Shaping a minibinder against phosphoglycerate mutase

The surface in question was a patch of helices and loops, with a little strand, where hydrophobic side chains lay among polar and charged ones. It belonged to the 2,3-diphosphoglycerate-dependent phosphoglycerate mutase of Bacillota, a glycolytic enzyme, and the binder was a helical miniprotein of 63 residues. Every structure and outcome here was a model's prediction, plausible but unverified by experiment.

The target sequence: MRLYLARHGESEGNVKRLFYGVTDLALTDRGREQARELGEKLAGIHIERCLASPLSRAAETARLALAGRDVPLELCDGLKEQHMGDFENKDYARLLEEFPEQVTGMLEDWSLFPPPGGESYEQVYERTGAVIRSVLERGEDTLIVGHNGALATIFVRLLDMQPKAVNHIWLLHGCYSSIVIGSGMTRLEYFNR

The starting binder: MLLAPLKFFKYLAKRFPKEKFKELYMNFLHFAGVNMTEEDAKEEEKELDKVFDKVIEEDYDNQ

Predicted complex (target, then binder):
């Protein structure tokens, strides 16, 4: 089977330089354009179902990318971005002034330093893992639309990476990645196509 | 133009070797959701080199 992974399009949080996870910030006009570009790249690809984060930026990206296709879309809470706790919806400059050591630690190794009042890496890894286990049990060619942090944990799980590798997995808006799974083998096929 | 405030930039530059500083700064851009081409990344890296060296020189001269 093939698993296709795509980050949501550009959101208002990206433009405003906010830390945000579960804060429900909408796509920009550029973000919607990127979602349609993703759809063009996916047009010739066999996709049997789509799972998306219920956060509007991810759900709208999935709807735009699959517009005009007969692909069932399911919203999955397990695909939400990491809860950023006390950092939610806050300007980077403010956070760097208030919590320089915590923010620096997260930038150095995201897997070790959960935001105060938020989710740890292990909590995100566990809930995305439950979603992936269900997807693998069905064996269908599946598109997953989500967020960089949560999707990075899927790469770490499927490719046997160290947790710190999440800092090196930069998913681009308007791109997809693909992983081939089966016959006792798992391989990365495309990254940010 | 650098996306991080100068105060944060100086905080990182004073605490880490140049290559680690560049890694952390590029991670900051990623967390801020900056979608860069290969060319954008090369240009930003050149600016990082200049700014890092300038920040370190200013600290050295002020001690």
């Amino acid at each position: 089977m093939r698993l296709y992974l795509a980050r949501h399009g550009e959101s208002e949080g990206n433009v405003k330089r906010l830390f945000y996870g579960v804060t429900d910030l909408a796509l920009t006009d550029r973000g919607r354009e990127q979602a349609r570009e993703l759809g063009e790249k996916l047009a010739g690809i066999h996709i049997e179902r789509c799972l998306a984060s219920p956060l509007s930026r991810a759900a709208e990206t999935a709807r735009l990318a699959l517009a005009g296709r007969d692909v069932p879309l399911e919203l999955c809470d397990g695909l939400k971005e990491q809860h950023m706790g006390d950092f939610e919806n806050k300007d980077y400059a403010r956070l760097l002034e208030e919590f320089p050591e915590q923010v620096t630690g997260m930038l150095e190794d995201w897997s070790l330093f959960p935001p105060p009042g938020g989710e740890s890496y292990e909590q995100v890894y566990e809930r995305t893992g439950a979603v992936i286990r269900s997807v693998l049990e069905r064996g269908e060619d599946t598109l997953i639309v989500g967020h960089n942090g949560a999707l990075a944990t899927i790469f770490v799980r499927l490719l046997d990476m160290q947790p710190k590798a999440v800092n090196h997995i930069w998913l681009l808006h308007g791109c997809y990645s693909s992983i081939v799974i089966g016959s006792g083998m798992t391989r990365l096929e495309y990254f940010n196509r | 133009m650098l996306l991080a405030p100068l105060k944060f930039f100086k905080y990182l530059a004073k605490r880490f070797p140049k290559e680690k500083f560049k890694e952390l700064y590029m991670n900051f851009l990623h967390f801020a959701g900056v979608n860069m081409t290969e060319e954008d990344a090369k240009e930003e890296e050149k600016e990082l080199d200049k700014v890092f060296d300038k920040v370190i020189e200013e600290d050295y001269d002020n001690q």

A script chose the changes, and each mutant was compared with the baseline, meaning the best design up to that point. The first baseline was the starting binder, which the model could not place on the target with confidence.

1. With Y11W, the binder appeared, in the prediction, to bind the target just as tightly. Tryptophan offered a larger aromatic face than Tyr11 in the binder's first helix, but the placement was uncertain with either ring. The change was not kept.

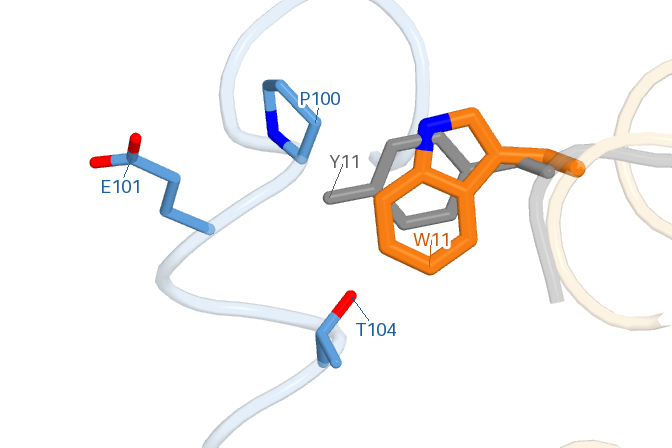
Y11W beside the target's Pro100, Glu101 and Thr104, with the old side chain in gray, the new one in orange and target residues in blue. Each close-up shows one of several predicted models, with close polar atoms joined by dashes; the text counts only contacts that most of the models share.

2. With P5N, the binder likely ranked alongside the baseline. Asparagine replaced a rigid proline near the start of the first helix, adding a polar amide and freeing the backbone. Neither version settled on the target, and Pro5 stayed.

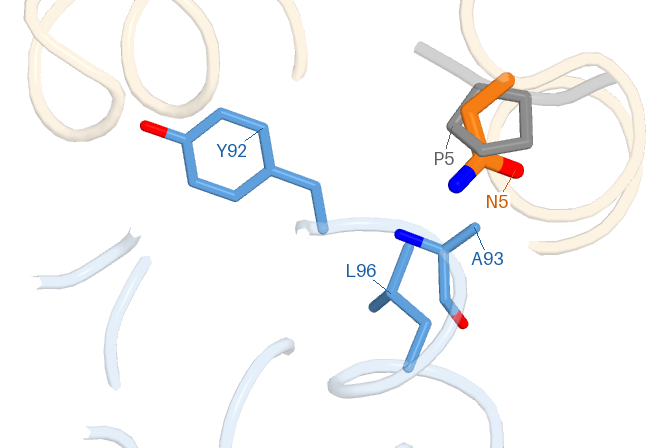
P5N with the target's Tyr92, Ala93 and Leu96.

3. Once E23I was made, the binder was predicted to bind as before. This traded a negative charge in its second helix for a branched hydrocarbon. There were no dependable contacts to compare before or after, and the baseline stood.

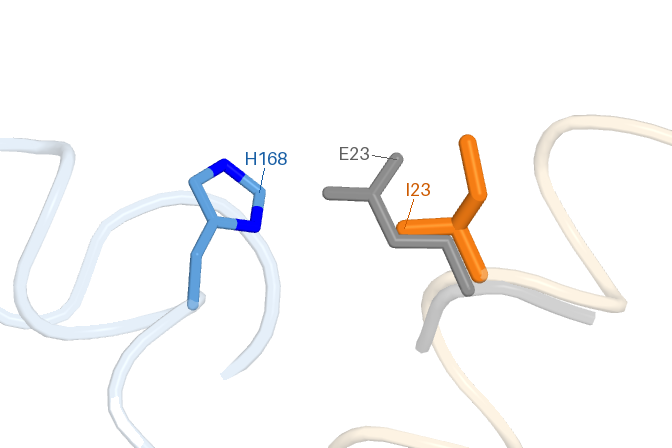
E23I with the target's His168.

4. The L3V mutant was predicted to bind about equally well. Leu3, in the binder's first helix, had no reliable position, whereas valine rested against the target's Arg17. Arginine does have a hydrocarbon stem that a small greasy group can lean on, but this contact brought no evident advantage, and valine was dropped.

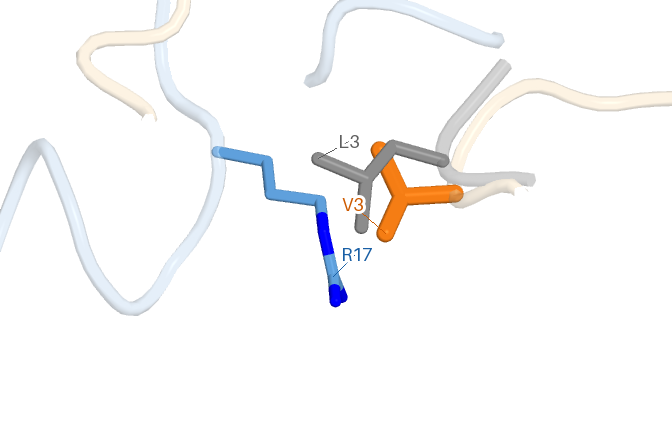
L3V with the target's Arg17.

5. With F31Y in place, the target was expected to be held equally tightly. The change added a hydroxyl to a ring in the binder's second helix. The complex remained too uncertain to show whether that group found a partner, and Phe31 was retained.

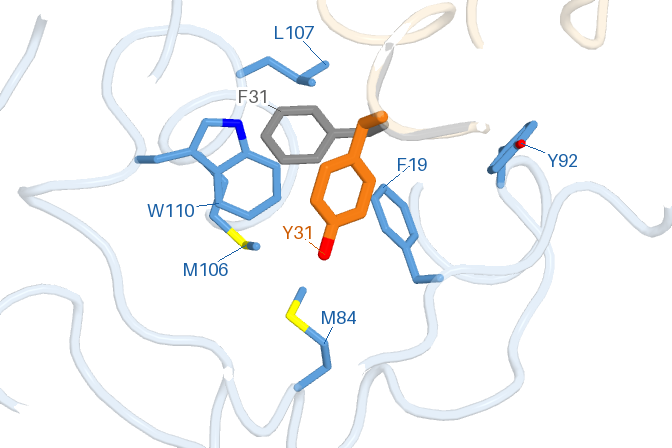
F31Y among the target's Phe19, Met84, Tyr92, Met106, Leu107 and Trp110.

6. With H30S, the modelled binding appeared just as tight. Serine took away the imidazole ring of His30, in the second helix, and left a small polar group. The binder still lacked a well-defined position, so the tie said little about what this site preferred. Serine was not adopted.

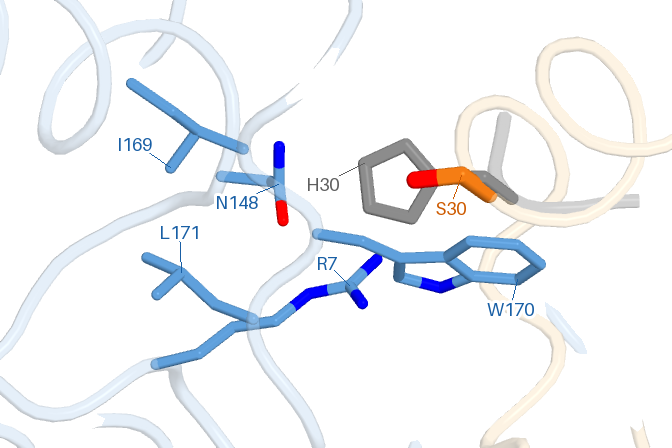
H30S with the target's Arg7, Asn148, Ile169, Trp170 and Leu171.

7. With L3D, the binder likely ranked level with the baseline. Aspartate put a negative charge near the beginning of the first helix, where such charges are often comfortable. Unlike valine, it yielded no trustworthy contact with the target, and it too was set aside.

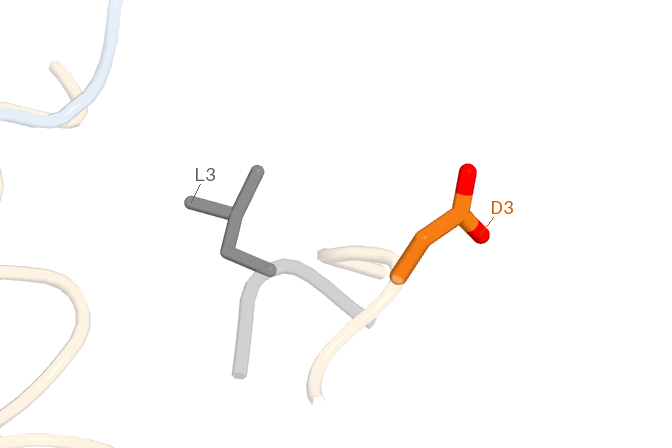
L3D, with the old binder laid onto the new pose and no target residue near enough to draw.

8. After L24F, the binder was computed to bind much as it had. Phenylalanine kept this second-helix position hydrophobic while making it larger and flatter. The extra bulk did not resolve how the proteins met, and Leu24 remained.

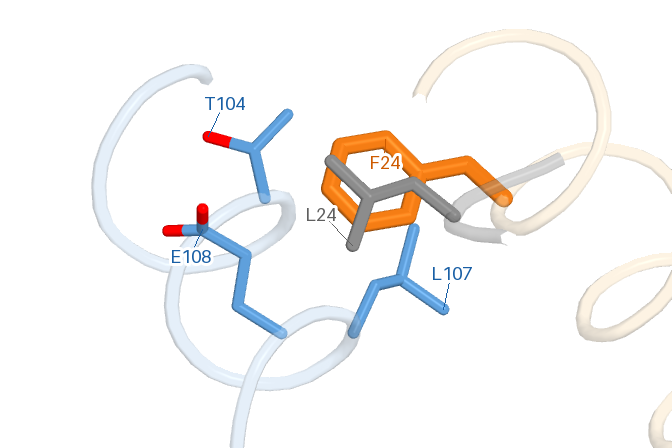
L24F with the target's Thr104, Leu107 and Glu108.

9. The F28W mutant was expected to bind about equally well, as far as the model could tell. One turn further along the same helix, a single ring became a double one. The docking was unsettled in both cases, and the change was discarded.

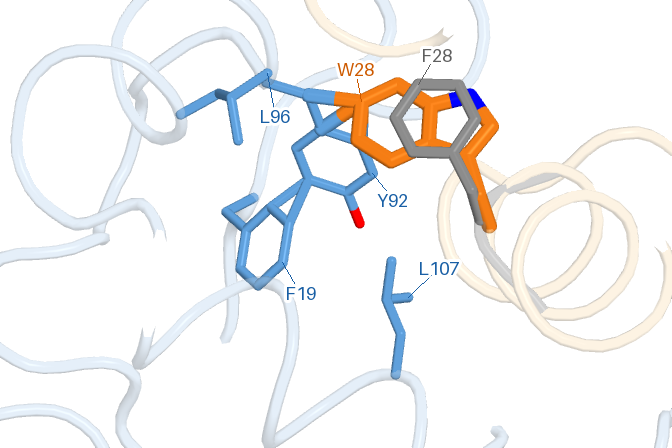
F28W with the target's Phe19, Tyr92, Leu96 and Leu107.

10. With P5F, the predicted hold on the target was equally tight. Where the binder's proline had been unplaced, phenylalanine lay against the target's Tyr92, Ala93 and Leu96, a chemically reasonable home for a nonpolar ring. Yet it fared no better than asparagine had, so a plausible contact was not sufficient. Proline stayed again.

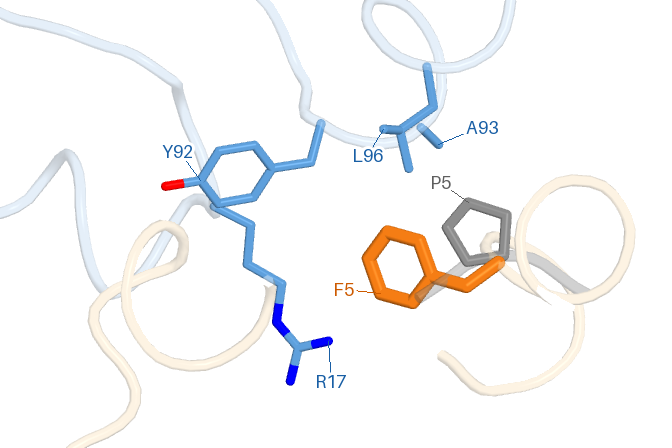
P5F with the target's Arg17, Tyr92, Ala93 and Leu96.

11. With M26F, the binder appeared to bind no more or less tightly in the model. The flexible Met26 of the second helix had no assignable partner, and the ring that replaced it only grazed the target's Trp170. So light a touch presumably buried little surface, and the baseline was unchanged.

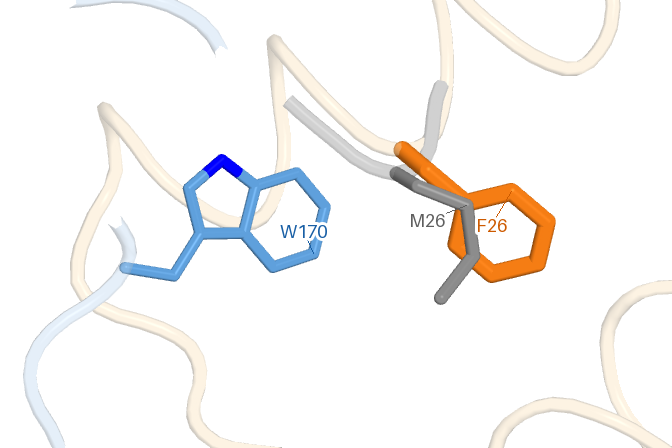
M26F with the target's Trp170.

12. With L3I, the binder likely ranked beside the baseline. Isoleucine leaned on the target's Arg17, as valine had done and the original leucine had not reliably done. Valine, aspartate and isoleucine had thus all tied with leucine, which suggested that position 3 mattered little in this background. Leu3 was kept.

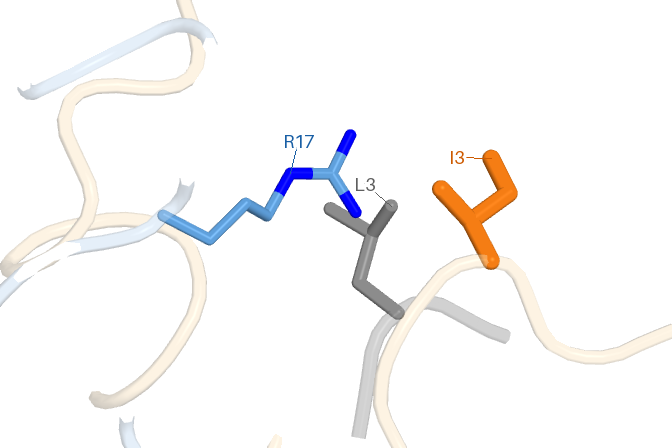
L3I with the target's Arg17.

13. Once F9L was made, the binder was predicted to bind more tightly. Phe9, in the first helix, had belonged to a binder with no secure placement, and the new leucine made no consistent contact with the target. The contacts therefore did not explain the gain. Leucine favors helices and may have helped the binder's own packing, but that was only a guess. This mutant became the baseline.

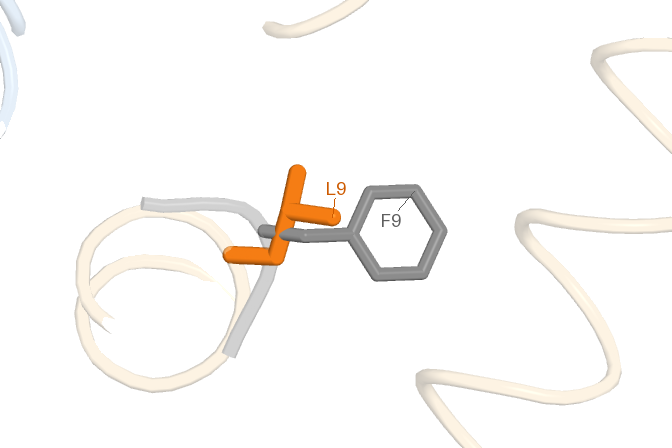
F9L, with no target residue close enough to be drawn.

14. The H30F mutant, built on F9L, was computed to bind the target better. In the baseline, the binder's His30 lay against the target's Trp170 and formed hydrogen bonds to Asn148, Trp170 and the backbone of Ile169. Phenylalanine gave up those bonds, stayed against Trp170 and also packed against Val166 and Asn167. Hydrogen bonds at an interface must repay the cost of shedding water, so a nonpolar ring may simply have suited this spot better. The earlier tie with serine, in an unplaced binder, was no real test of that idea. Elsewhere, the binder's Lys20 no longer sat near the target's Lys164, possibly easing a repulsion, while its Asn35 lost a hydrogen bond to the backbone of the target's His173. H30F was carried forward.

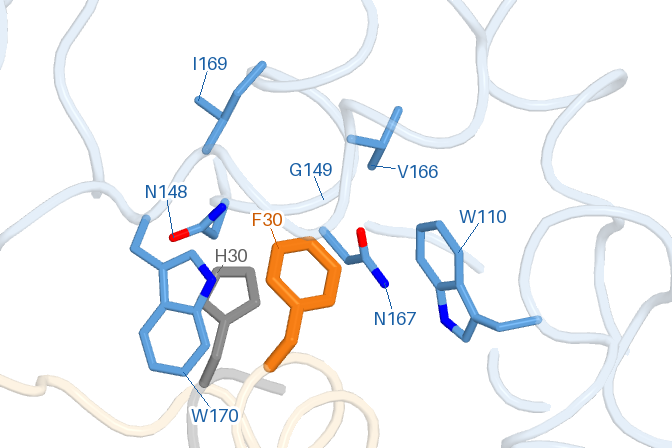
H30F with the target's Trp110, Asn148, Gly149, Val166, Asn167, Ile169 and Trp170.

15. With G33L added, the target was expected to be held far more tightly. Gly33, in the binder's second helix, had made a backbone hydrogen bond to the target's Arg7. Leucine lost that bond and packed against Trp170, the same target residue that Phe30 touched from one turn away. It probably helped by covering more of that ring, and perhaps by steadying the helix, which glycine does poorly. The whole binder also shifted. Its Ala4 took over from Pro5 against the target's Ala93 and Glu97, Pro5 gained contact with Tyr92, and Asn35 left the target's His173. The gain could therefore have come from the new seating as well as from leucine's own contact. This mutant became the baseline.

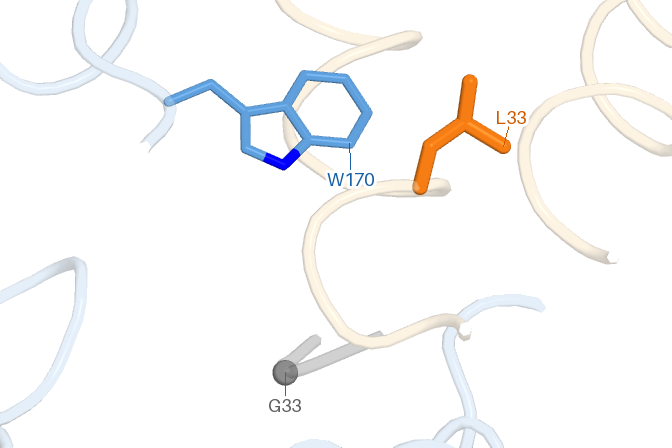
G33L with the target's Trp170, the old binder laid onto the new pose.

16. With D40E, the binder appeared to bind just as tightly in the prediction. Asp40, in its third helix, had packed against the target's Arg17 and formed a salt bridge with it. Glutamate, with the same charge but one carbon longer, lost the bridge and only brushed Asn14, Val15 and Arg17. Meanwhile the binder's Asn35 gained a hydrogen bond to the backbone of the target's Leu18. Either the two effects offset each other or neither counted for much. Asp40 stayed.

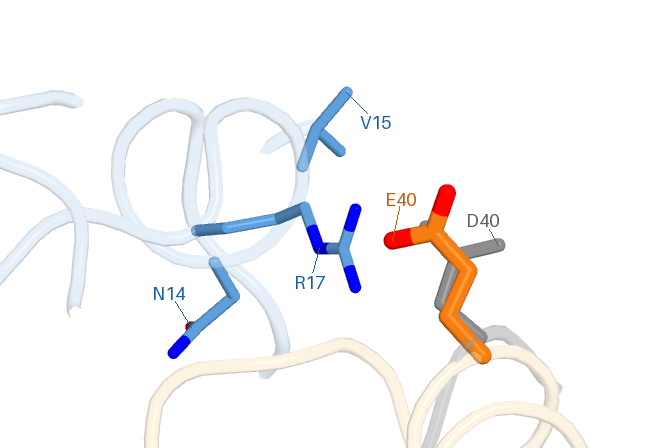
D40E with the target's Asn14, Val15 and Arg17.

The best design overall was F9L + H30F + G33L. It was predicted to bind far better than the starting binder, and its interface was modelled with confidence.

Its sequence: MLLAPLKFLKYLAKRFPKEKFKELYMNFLFFALVNMTEEDAKEEEKELDKVFDKVIEEDYDNQ

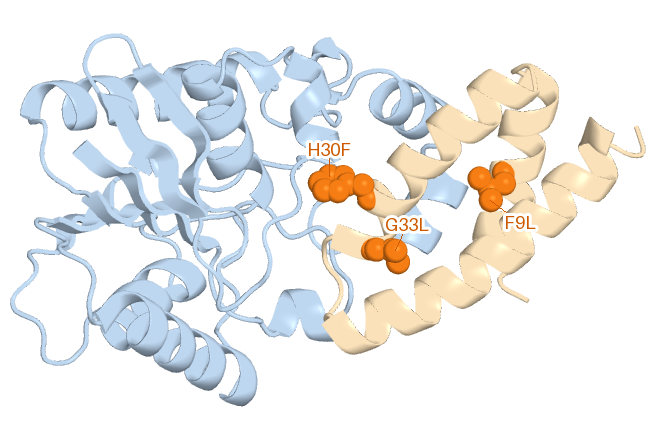
The whole final complex, with the target in pale blue, the binder in pale orange and the side chains that differ from the start as orange spheres.

So what did this target want? The predictions most clearly favored hydrophobic side chains around its Trp170: phenylalanine over histidine at binder position 30, and leucine over glycine at 33, with Val34 packing alongside. They also favored leucine over phenylalanine at position 9, for reasons the contacts left open.

A broad, mostly nonpolar patch carried much of the remaining modelled interface. The binder's Pro5, Phe8, Phe28 and Phe31 together covered the target's Tyr92, Leu96, Val103 and Leu107, with Leu12, Phe16 and Leu24 extending the cover toward Thr104 and Glu108. These positions seemed suited to hydrophobic residues, although those that were varied were tested only before the binder had a settled position.

Polar contacts completed the site. The backbones of the binder's Val34 and Asn35 formed hydrogen bonds to the target's Arg7 and Asn14, and its Asn27 bonded to the backbone of Leu107. The binder's acidic Asp40 and Glu44 both paired with the target's Arg17, though lengthening Asp40 lost its salt bridge at no net predicted cost.

The predictions argued against leaving Trp170 thinly covered, and against keeping a residue merely for its hydrogen bonds. They also gave no reward for extra bulk or an isolated contact while the binder as a whole was still poorly placed.